Reading a Minibinder's Interface with FliW

The target is the flagellar assembly protein FliW from Ignavibacteriota, possibly a single domain of it: MKIQNKQFGEIEFEQNSVIKFDEGLLGFEELKQFLLITEKDGFFFWLTSIDQPEIIFPLFSIKLLNEELKPLESVEPFGIVKLDKEPQNITINLKAPVFIDQDNKIGYQKIVENEEYPVDYPLFTNN

The starting binder has 65 residues: MSRRERFKEIRRKMNELIKKLNELEESGEDPEEVKKLVEEIMKGMRELMKELLGGGFEVYEKMAR

Co-folded model of the target and the binder:
């Protein structure tokens, strides 16, 4: 199986790599099948729609940001990244995390009610 | 060095460069020298972003145990 887009070129994958989002993502509820792409030794993940491969959600591990967060072993929480050419403007949405269970190949997005999790958490601190 | 330690070091270095950039833009020093120093800082920031991005795209698979 293959997808192609401007960012990755051609990516070949097997059906068991497909992550199913039964309810899609907020604003993209129709997109139900994704591929999670990474860069070797990199820290970003790219949640890529299989049906519309030009639709890509950059993700960053919430566990990497917060050592005290200990989700279930099979489920990893990610924040959607708002990229910017200036690093100080890069933010991560911690209010509506994306959860991915690689063992079961499912994903979902939920809004958390904790005020400590802002929509625009800066990846780098300004002083 | 672990993945977490690598990230913390990159974040620390980036925060230091951002701080230096802000201080430099507020300093009121010679405009030509400020421009040169800003360009050096921006170069450092781009190199750190390359470390964050890594190299080559691949499908992410969690190893089964």
């Amino acid at each position: 199986m293959k997808i192609q887009n401007k960012q990755f070129g051609e990516i070949e994958f097997e059906q068991n790599s497909v992550i199913k989002f039964d309810e899609g993502l907020l604003g993209f509820e129709e997109l139900k099948q994704f591929l999670l792409i990474t860069e070797k030794d990199g820290f970003f993940f790219w949640l890529t729609s299989i049906d519309q491969p030009e639709i890509i959600f950059p993700l960053f591990s919430i566990k990497l940001l917060n050592e005290e967060l200990k989700p279930l072993e099979s489920v990893e929480p990610f924040g959607i990244v708002k990229l910017d050419k200036e690093p100080q403007n890069i933010t991560i949405n911690l209010k509506a995390p994306v959860f991915i269970d690689q063992d079961n190949k499912i994903g979902y997005q939920k809004i958390v009610e904790n005020e400590e999790y802002p929509v625009d958490y800066p990846l780098f601190t300004n002083n | 060095m672990s993945r977490r330690e690598r990230f913390k070091e990159i974040r620390r270095k980036m925060n230091e460069l951002i701080k230096k950039l802000n201080e430099l833009e507020e300093s009121g020093e010679d405009p030509e020298e400020v421009k040169k120093l800003v360009e050096e800082i921006m170069k450092g920031m781009r190199e750190l972003m390359k470390e964050l991005l890594g190299g080559g795209f691949e499908v992410y698979e969690k190893m089964a145990r």

The binder's first two helices meet a largely hydrophobic target surface that includes Phe43, Phe44, Leu64, Pro87 and Phe124, while its third runs along target residues 35 to 40. All structures and outcomes here are predictions, untested by experiment. Mutated residues are always the binder's, and the partners they touch are the target's. Each mutant is compared with the parent, the best design so far.

Phe7, in the first helix, nestles among the target's Phe43, Phe60, Leu64, Leu65 and Leu123. Tyr60, in the third, touches Leu36, Thr38, Phe45 and Gln102. Is Phe7 to Tyr with Tyr60 to Phe a predicted upgrade?

Result: No, a downgrade. Tyr7 loses Leu65, and binder position 60 loses all steady contact. A hydroxyl may suit the greasy pocket poorly, but either mutation could be responsible.

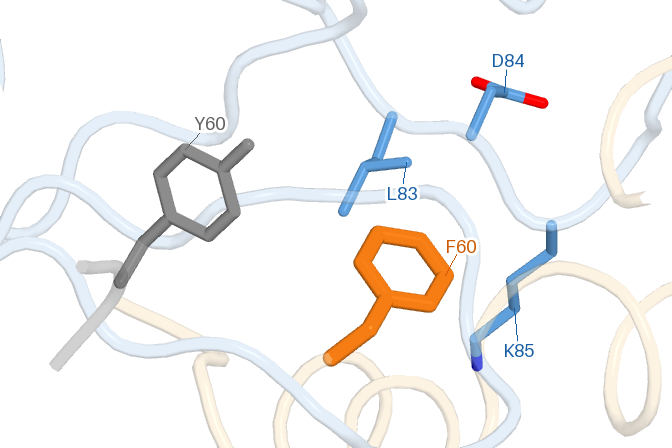
Tyr60 to Phe near Leu83, Asp84 and Lys85, with the old binder laid onto the new pose; old side chains are gray, new ones orange and target residues blue. Only one of the repeated predictions is pictured each time, with dashes for its possible hydrogen bonds; the discussion ignores those that don't recur across predictions.

Arg3 hydrogen-bonds to the Gly42 backbone and leans on Phe43, while Met14 covers Pro87 and Phe124. Would Arg3 to Asp with Met14 to Glu strengthen the modelled grip?

Result: No, it weakens greatly, and no reliable pose emerges. Carboxylates are probably poor company for these nonpolar rings.

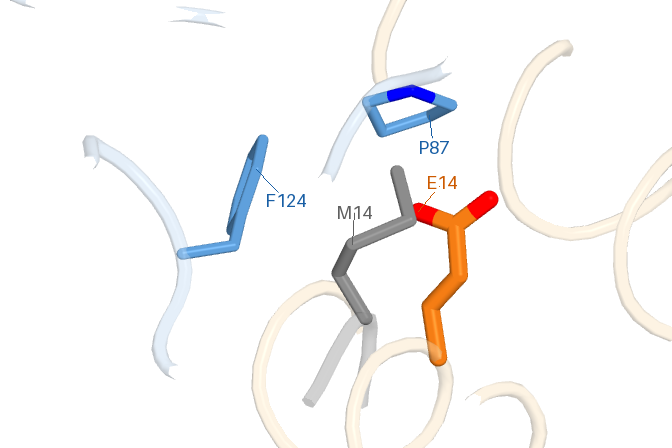
Met14 to Glu by Pro87 and Phe124, laid onto the parent's pose.

Next to Arg3, Arg4 bonds to the backbone of Lys63 and Leu64 and touches Glu67. What is the predicted outcome of Arg3 to Glu with Arg4 to Leu?

Result: A large reduction, with the binder's placement uncertain. Neither new side chain can donate hydrogen bonds to backbone carbonyls, which may explain it.

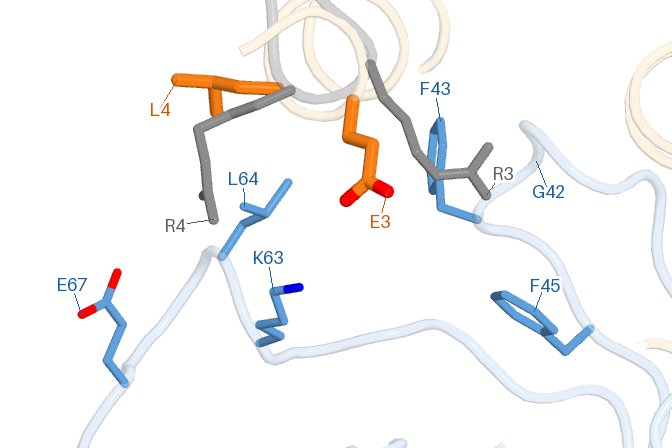
Arg3 to Glu and Arg4 to Leu near Gly42, Phe43, Lys63, Leu64 and Glu67.

Arg11 bonds to the Leu123 backbone and rests on Phe124. Met49, in the second helix, touches Pro87 and Ile90. Is predicted binding diminished by Arg11 to Leu with Met49 to Gln?

Result: Yes, severely, leaving no dependable pose. Losing a hydrogen-bond donor and making a hydrophobic contact polar could both hurt.

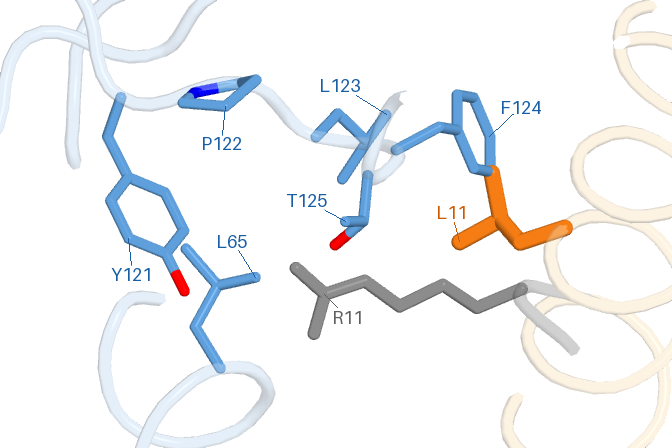
Arg11 to Leu by Leu123 and Phe124, laid onto the parent's pose.

Ile10 joins Phe7 against Phe43. Should the binder bind better or worse after Phe7 to Val with Ile10 to Asp?

Result: Far worse, the prediction says, and the pose is unresolved. Valine probably underfills the pocket, while aspartate puts charge against a ring.

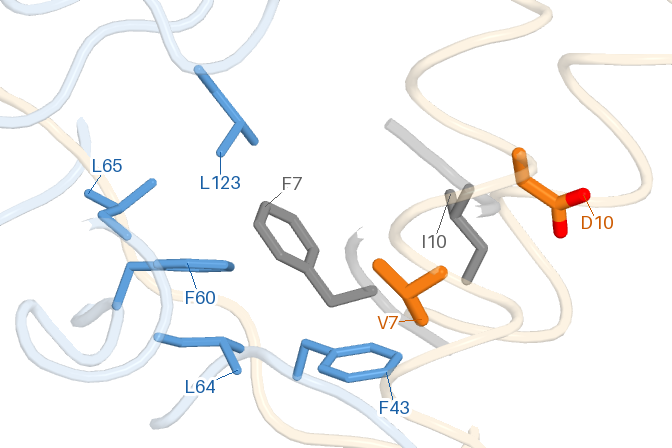
Phe7 to Val and Ile10 to Asp by Phe43, Phe60 and Leu123, laid onto the parent's pose.

Lys8 forms a salt bridge with Glu67, and Glu58 pairs its backbone with Thr38. Is Lys8 to Arg with Glu58 to Pro a predicted upgrade?

Result: No, a steep downgrade, without a trustworthy pose. Arginine keeps the charge and proline removes a backbone NH, but the cause is unclear.

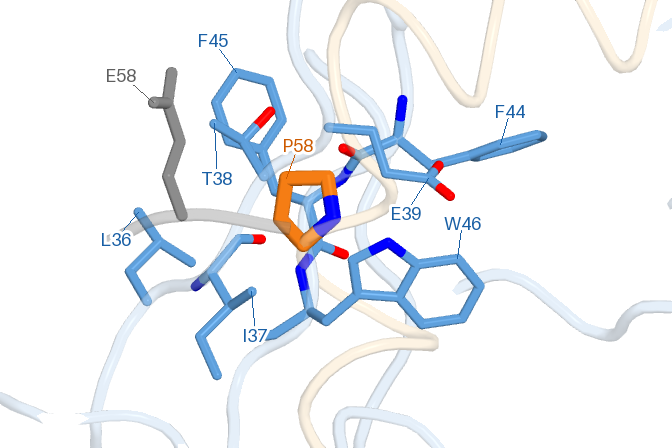
Glu58 to Pro near Ile37, Thr38 and Glu39, laid onto the parent's pose.

Met14 lies on Pro87 and Phe124, and the binder's loop residue Gly54 grazes Glu39 through Gly42. Would Met14 to Glu with Gly54 to Ala strengthen the modelled grip?

Result: No, it weakens sharply, and the binder finds no settled position. Both Glu14 mutants fare badly, suggesting that charge is unwelcome there, though neither tests it alone.

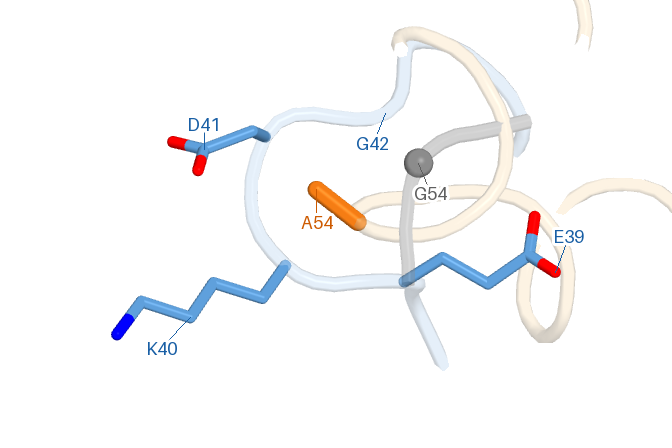
Gly54 to Ala beside Glu39 through Gly42, laid onto the parent's pose.

Asn22 has no steady partner, and Glu58 has its backbone bond to Thr38. What is the predicted outcome of Asn22 to Ser with Glu58 to Pro?

Result: An improvement, and this mutant becomes the parent. Pro58 trades the bond for nonpolar contact with Phe8 and Ile37, and Ser22 brushes Asn126. Proline can evidently be accommodated, which casts suspicion on the earlier Lys8 to Arg without proving it harmful.

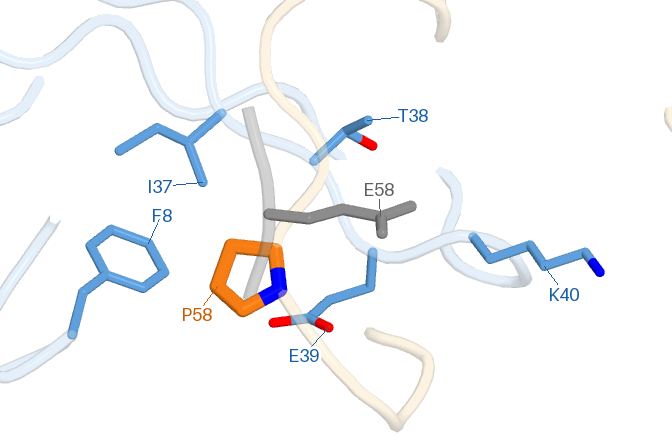
Glu58 to Pro by Phe8, Ile37 and Thr38.

Arg4 now bonds to the Lys63 backbone and touches Leu64 and Glu67, while Phe7 remains in its pocket. Is predicted binding diminished by Arg4 to Met with Phe7 to Tyr?

Result: Yes, heavily, and no convincing pose remains. Methionine cannot replace arginine's hydrogen bond, and the added hydroxyl may again be awkward.

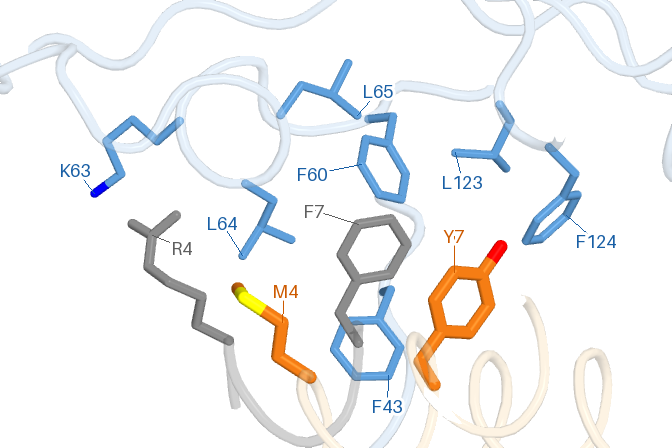
Arg4 to Met and Phe7 to Tyr near Phe43, Lys63 and Leu123, laid onto the parent's pose.

Ile10 touches Phe43, and Ile18 touches Gln88, Phe124 and Asn126. Should the binder bind better or worse after Ile10 to Leu with Ile18 to Leu?

Result: Much worse, by prediction. Leu10 keeps Phe43, but Leu18 swaps Phe124 for Pro87. The pose shifts, and the binder's Leu52 loses its backbone bond and contact with Phe43. Side-chain shape seems to matter even at equal size.

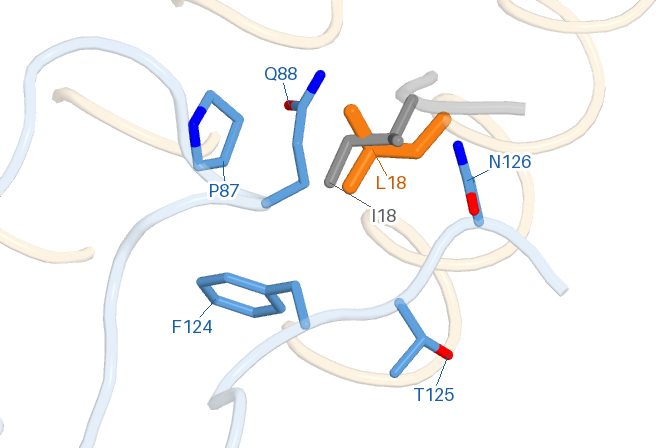
Ile18 to Leu among Pro87, Gln88, Phe124 and Asn126.

Ile41, in the second helix, has no steady partner, and Val59 pairs its backbone with Thr38. Is Ile41 to Val with Val59 to Tyr a predicted upgrade?

Result: Yes, an upgrade, and both are kept. Val41 still makes no steady contact, while Tyr59 lies against Gln7. The pose shifts, and the binder's Tyr60 bonds to the backbone of Asp84 and Lys85. The larger ring plausibly helps reseat the third helix.

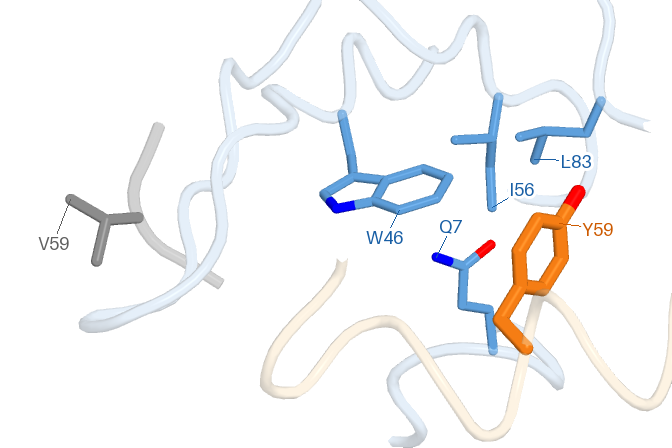
Val59 to Tyr near Gln7 and Trp46, with the old binder laid onto the new pose.

In the third helix, Gly56 only skims Trp46, and Lys62 has no steady partner. Would Gly56 to Ser with Lys62 to Arg strengthen the modelled grip?

Result: Yes, it strengthens, giving a new parent. Ser56 hydrogen-bonds to Gln7 and Glu39 and sits against Trp46. Arg62 just reaches Lys6, which Tyr59 now touches too. The small polar serine looks the likelier contributor, though it is not tested alone.

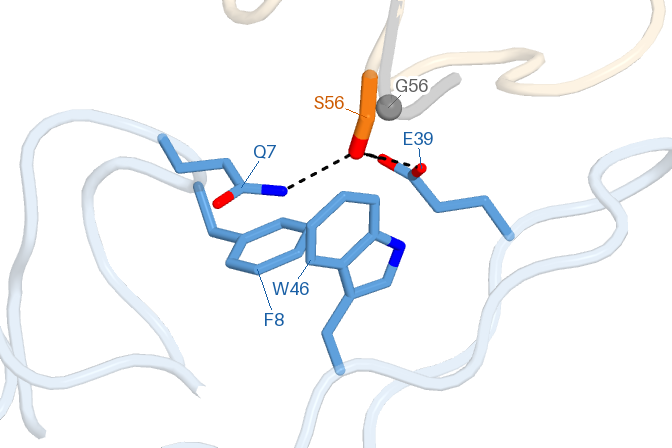
Gly56 to Ser among Gln7, Phe8, Glu39 and Trp46.

Ile18 currently touches Gln88 and Phe124, and Tyr59 rests on Lys6 and Gln7. What is the predicted outcome of Ile18 to Val with Tyr59 to Val?

Result: A reduction. Val18 exchanges Phe124 for Thr125 and Asn126, and Val59 has no steady contact. The binder's Ser56 and Tyr60 each lose hydrogen bonds, so Tyr59 may brace its neighbours.

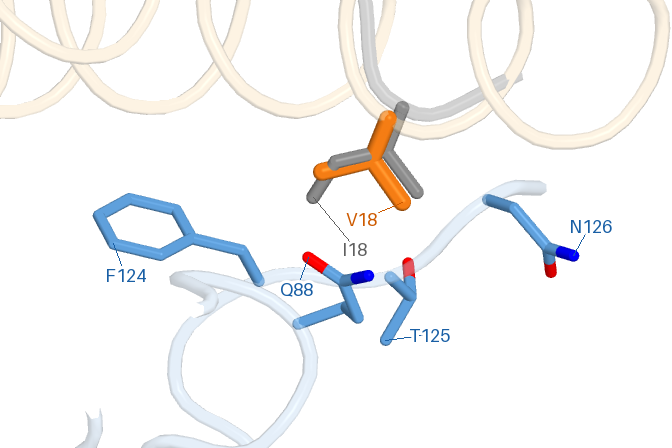
Ile18 to Val by Gln88, Phe124, Thr125 and Asn126.

Phe7 fills its pocket, and Met45, in the second helix, touches Pro87. Is predicted binding diminished by Phe7 to Leu with Met45 to Leu?

Result: Yes, greatly. Leu7 misses Leu65 and Leu123, and Leu45 loses Pro87. Both replacements are hydrophobic but apparently lack the reach.

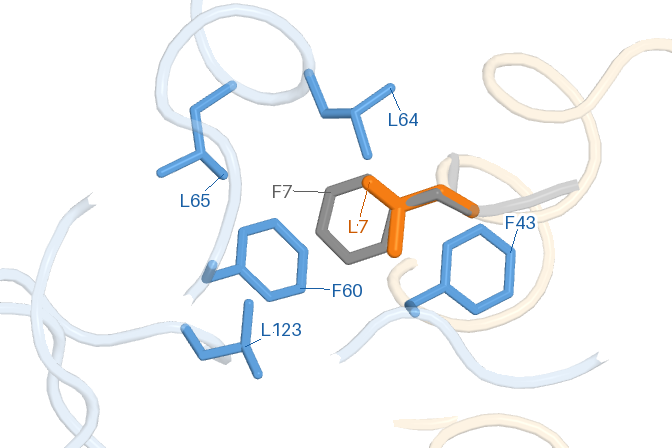
Phe7 to Leu among the target's Phe43, Phe60, Leu64, Leu65 and Leu123.

In the second helix, Met42 has no steady partner, and Leu53 lies against Phe44 and Trp46. Should the binder bind better or worse after Met42 to Lys with Leu53 to Met?

Result: Neither; predicted binding is similar, and the parent stays. Lys42 finds no steady partner, and Met53 keeps both aromatic contacts, probably because it is comparably sized and nonpolar.

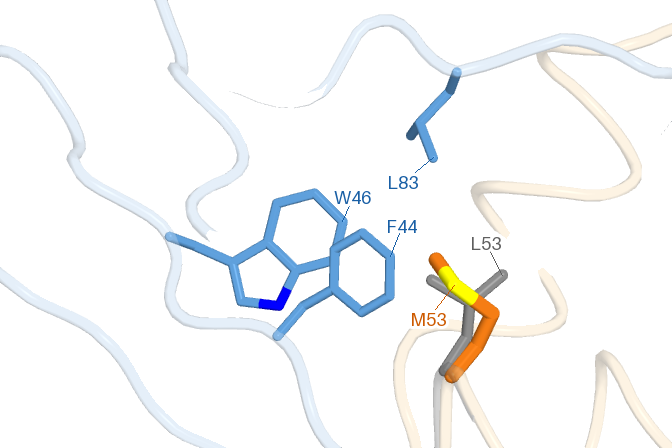
Leu53 to Met near Phe44, Trp46 and Leu83.

Ile18 still touches Gln88 and Phe124, and Leu53 its two rings. Is Ile18 to Val with Leu53 to Met a predicted upgrade?

Result: No, more of a sidegrade, and neither is kept. Val18 touches Gln88 and Asn126, and Met53 holds both rings. Since valine seems tolerated at 18, the earlier loss with Val18 more likely came from removing Tyr59.

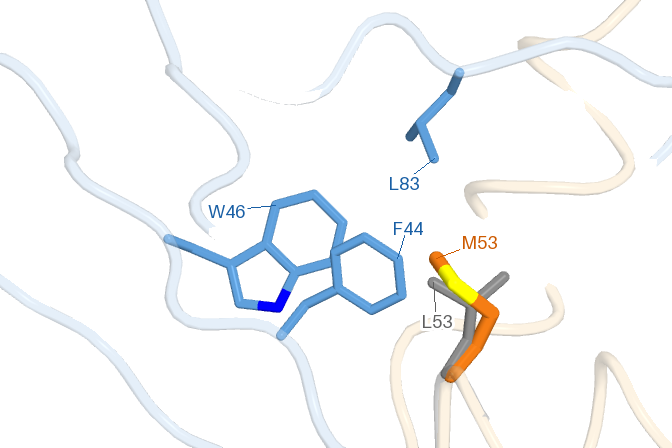
Leu53 to Met, from the mutant with Val18, near Phe44, Trp46 and Leu83.

The best design carries Asn22 to Ser, Ile41 to Val, Gly56 to Ser, Glu58 to Pro, Val59 to Tyr and Lys62 to Arg. It is predicted to bind far better than the start, with a confidently modelled interface: MSRRERFKEIRRKMNELIKKLSELEESGEDPEEVKKLVEEVMKGMRELMKELLGGSFPYYERMAR

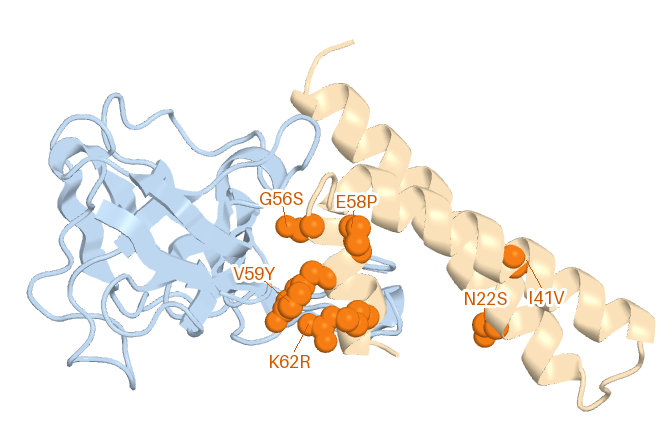
The final complex, with the target pale blue, the binder pale orange and side chains that differ from the start as orange spheres.

What does FliW want? With every mutation tested in a pair, the lessons are inferences. The predictions favor phenylalanine at binder position 7, filling the pocket between the target's Phe43 and Leu123, surrounded by the hydrophobic Ile10, Met14, Met45 and Met49. They favor arginines at 3, 4 and 11 that bond to target backbone, and Lys8 opposite the target's Glu67. Binder position 18 accepts isoleucine or valine, and 53 leucine or methionine. In the third helix, they favor a small hydrogen-bonding serine at 56 and tyrosines at 59 and 60, engaging the target's Gln7, Glu39, Asp84 and Lys85. They disfavor acidic or polar groups on the hydrophobic face, loss of the anchoring arginines, and the assumption that any greasy side chain can stand in for another.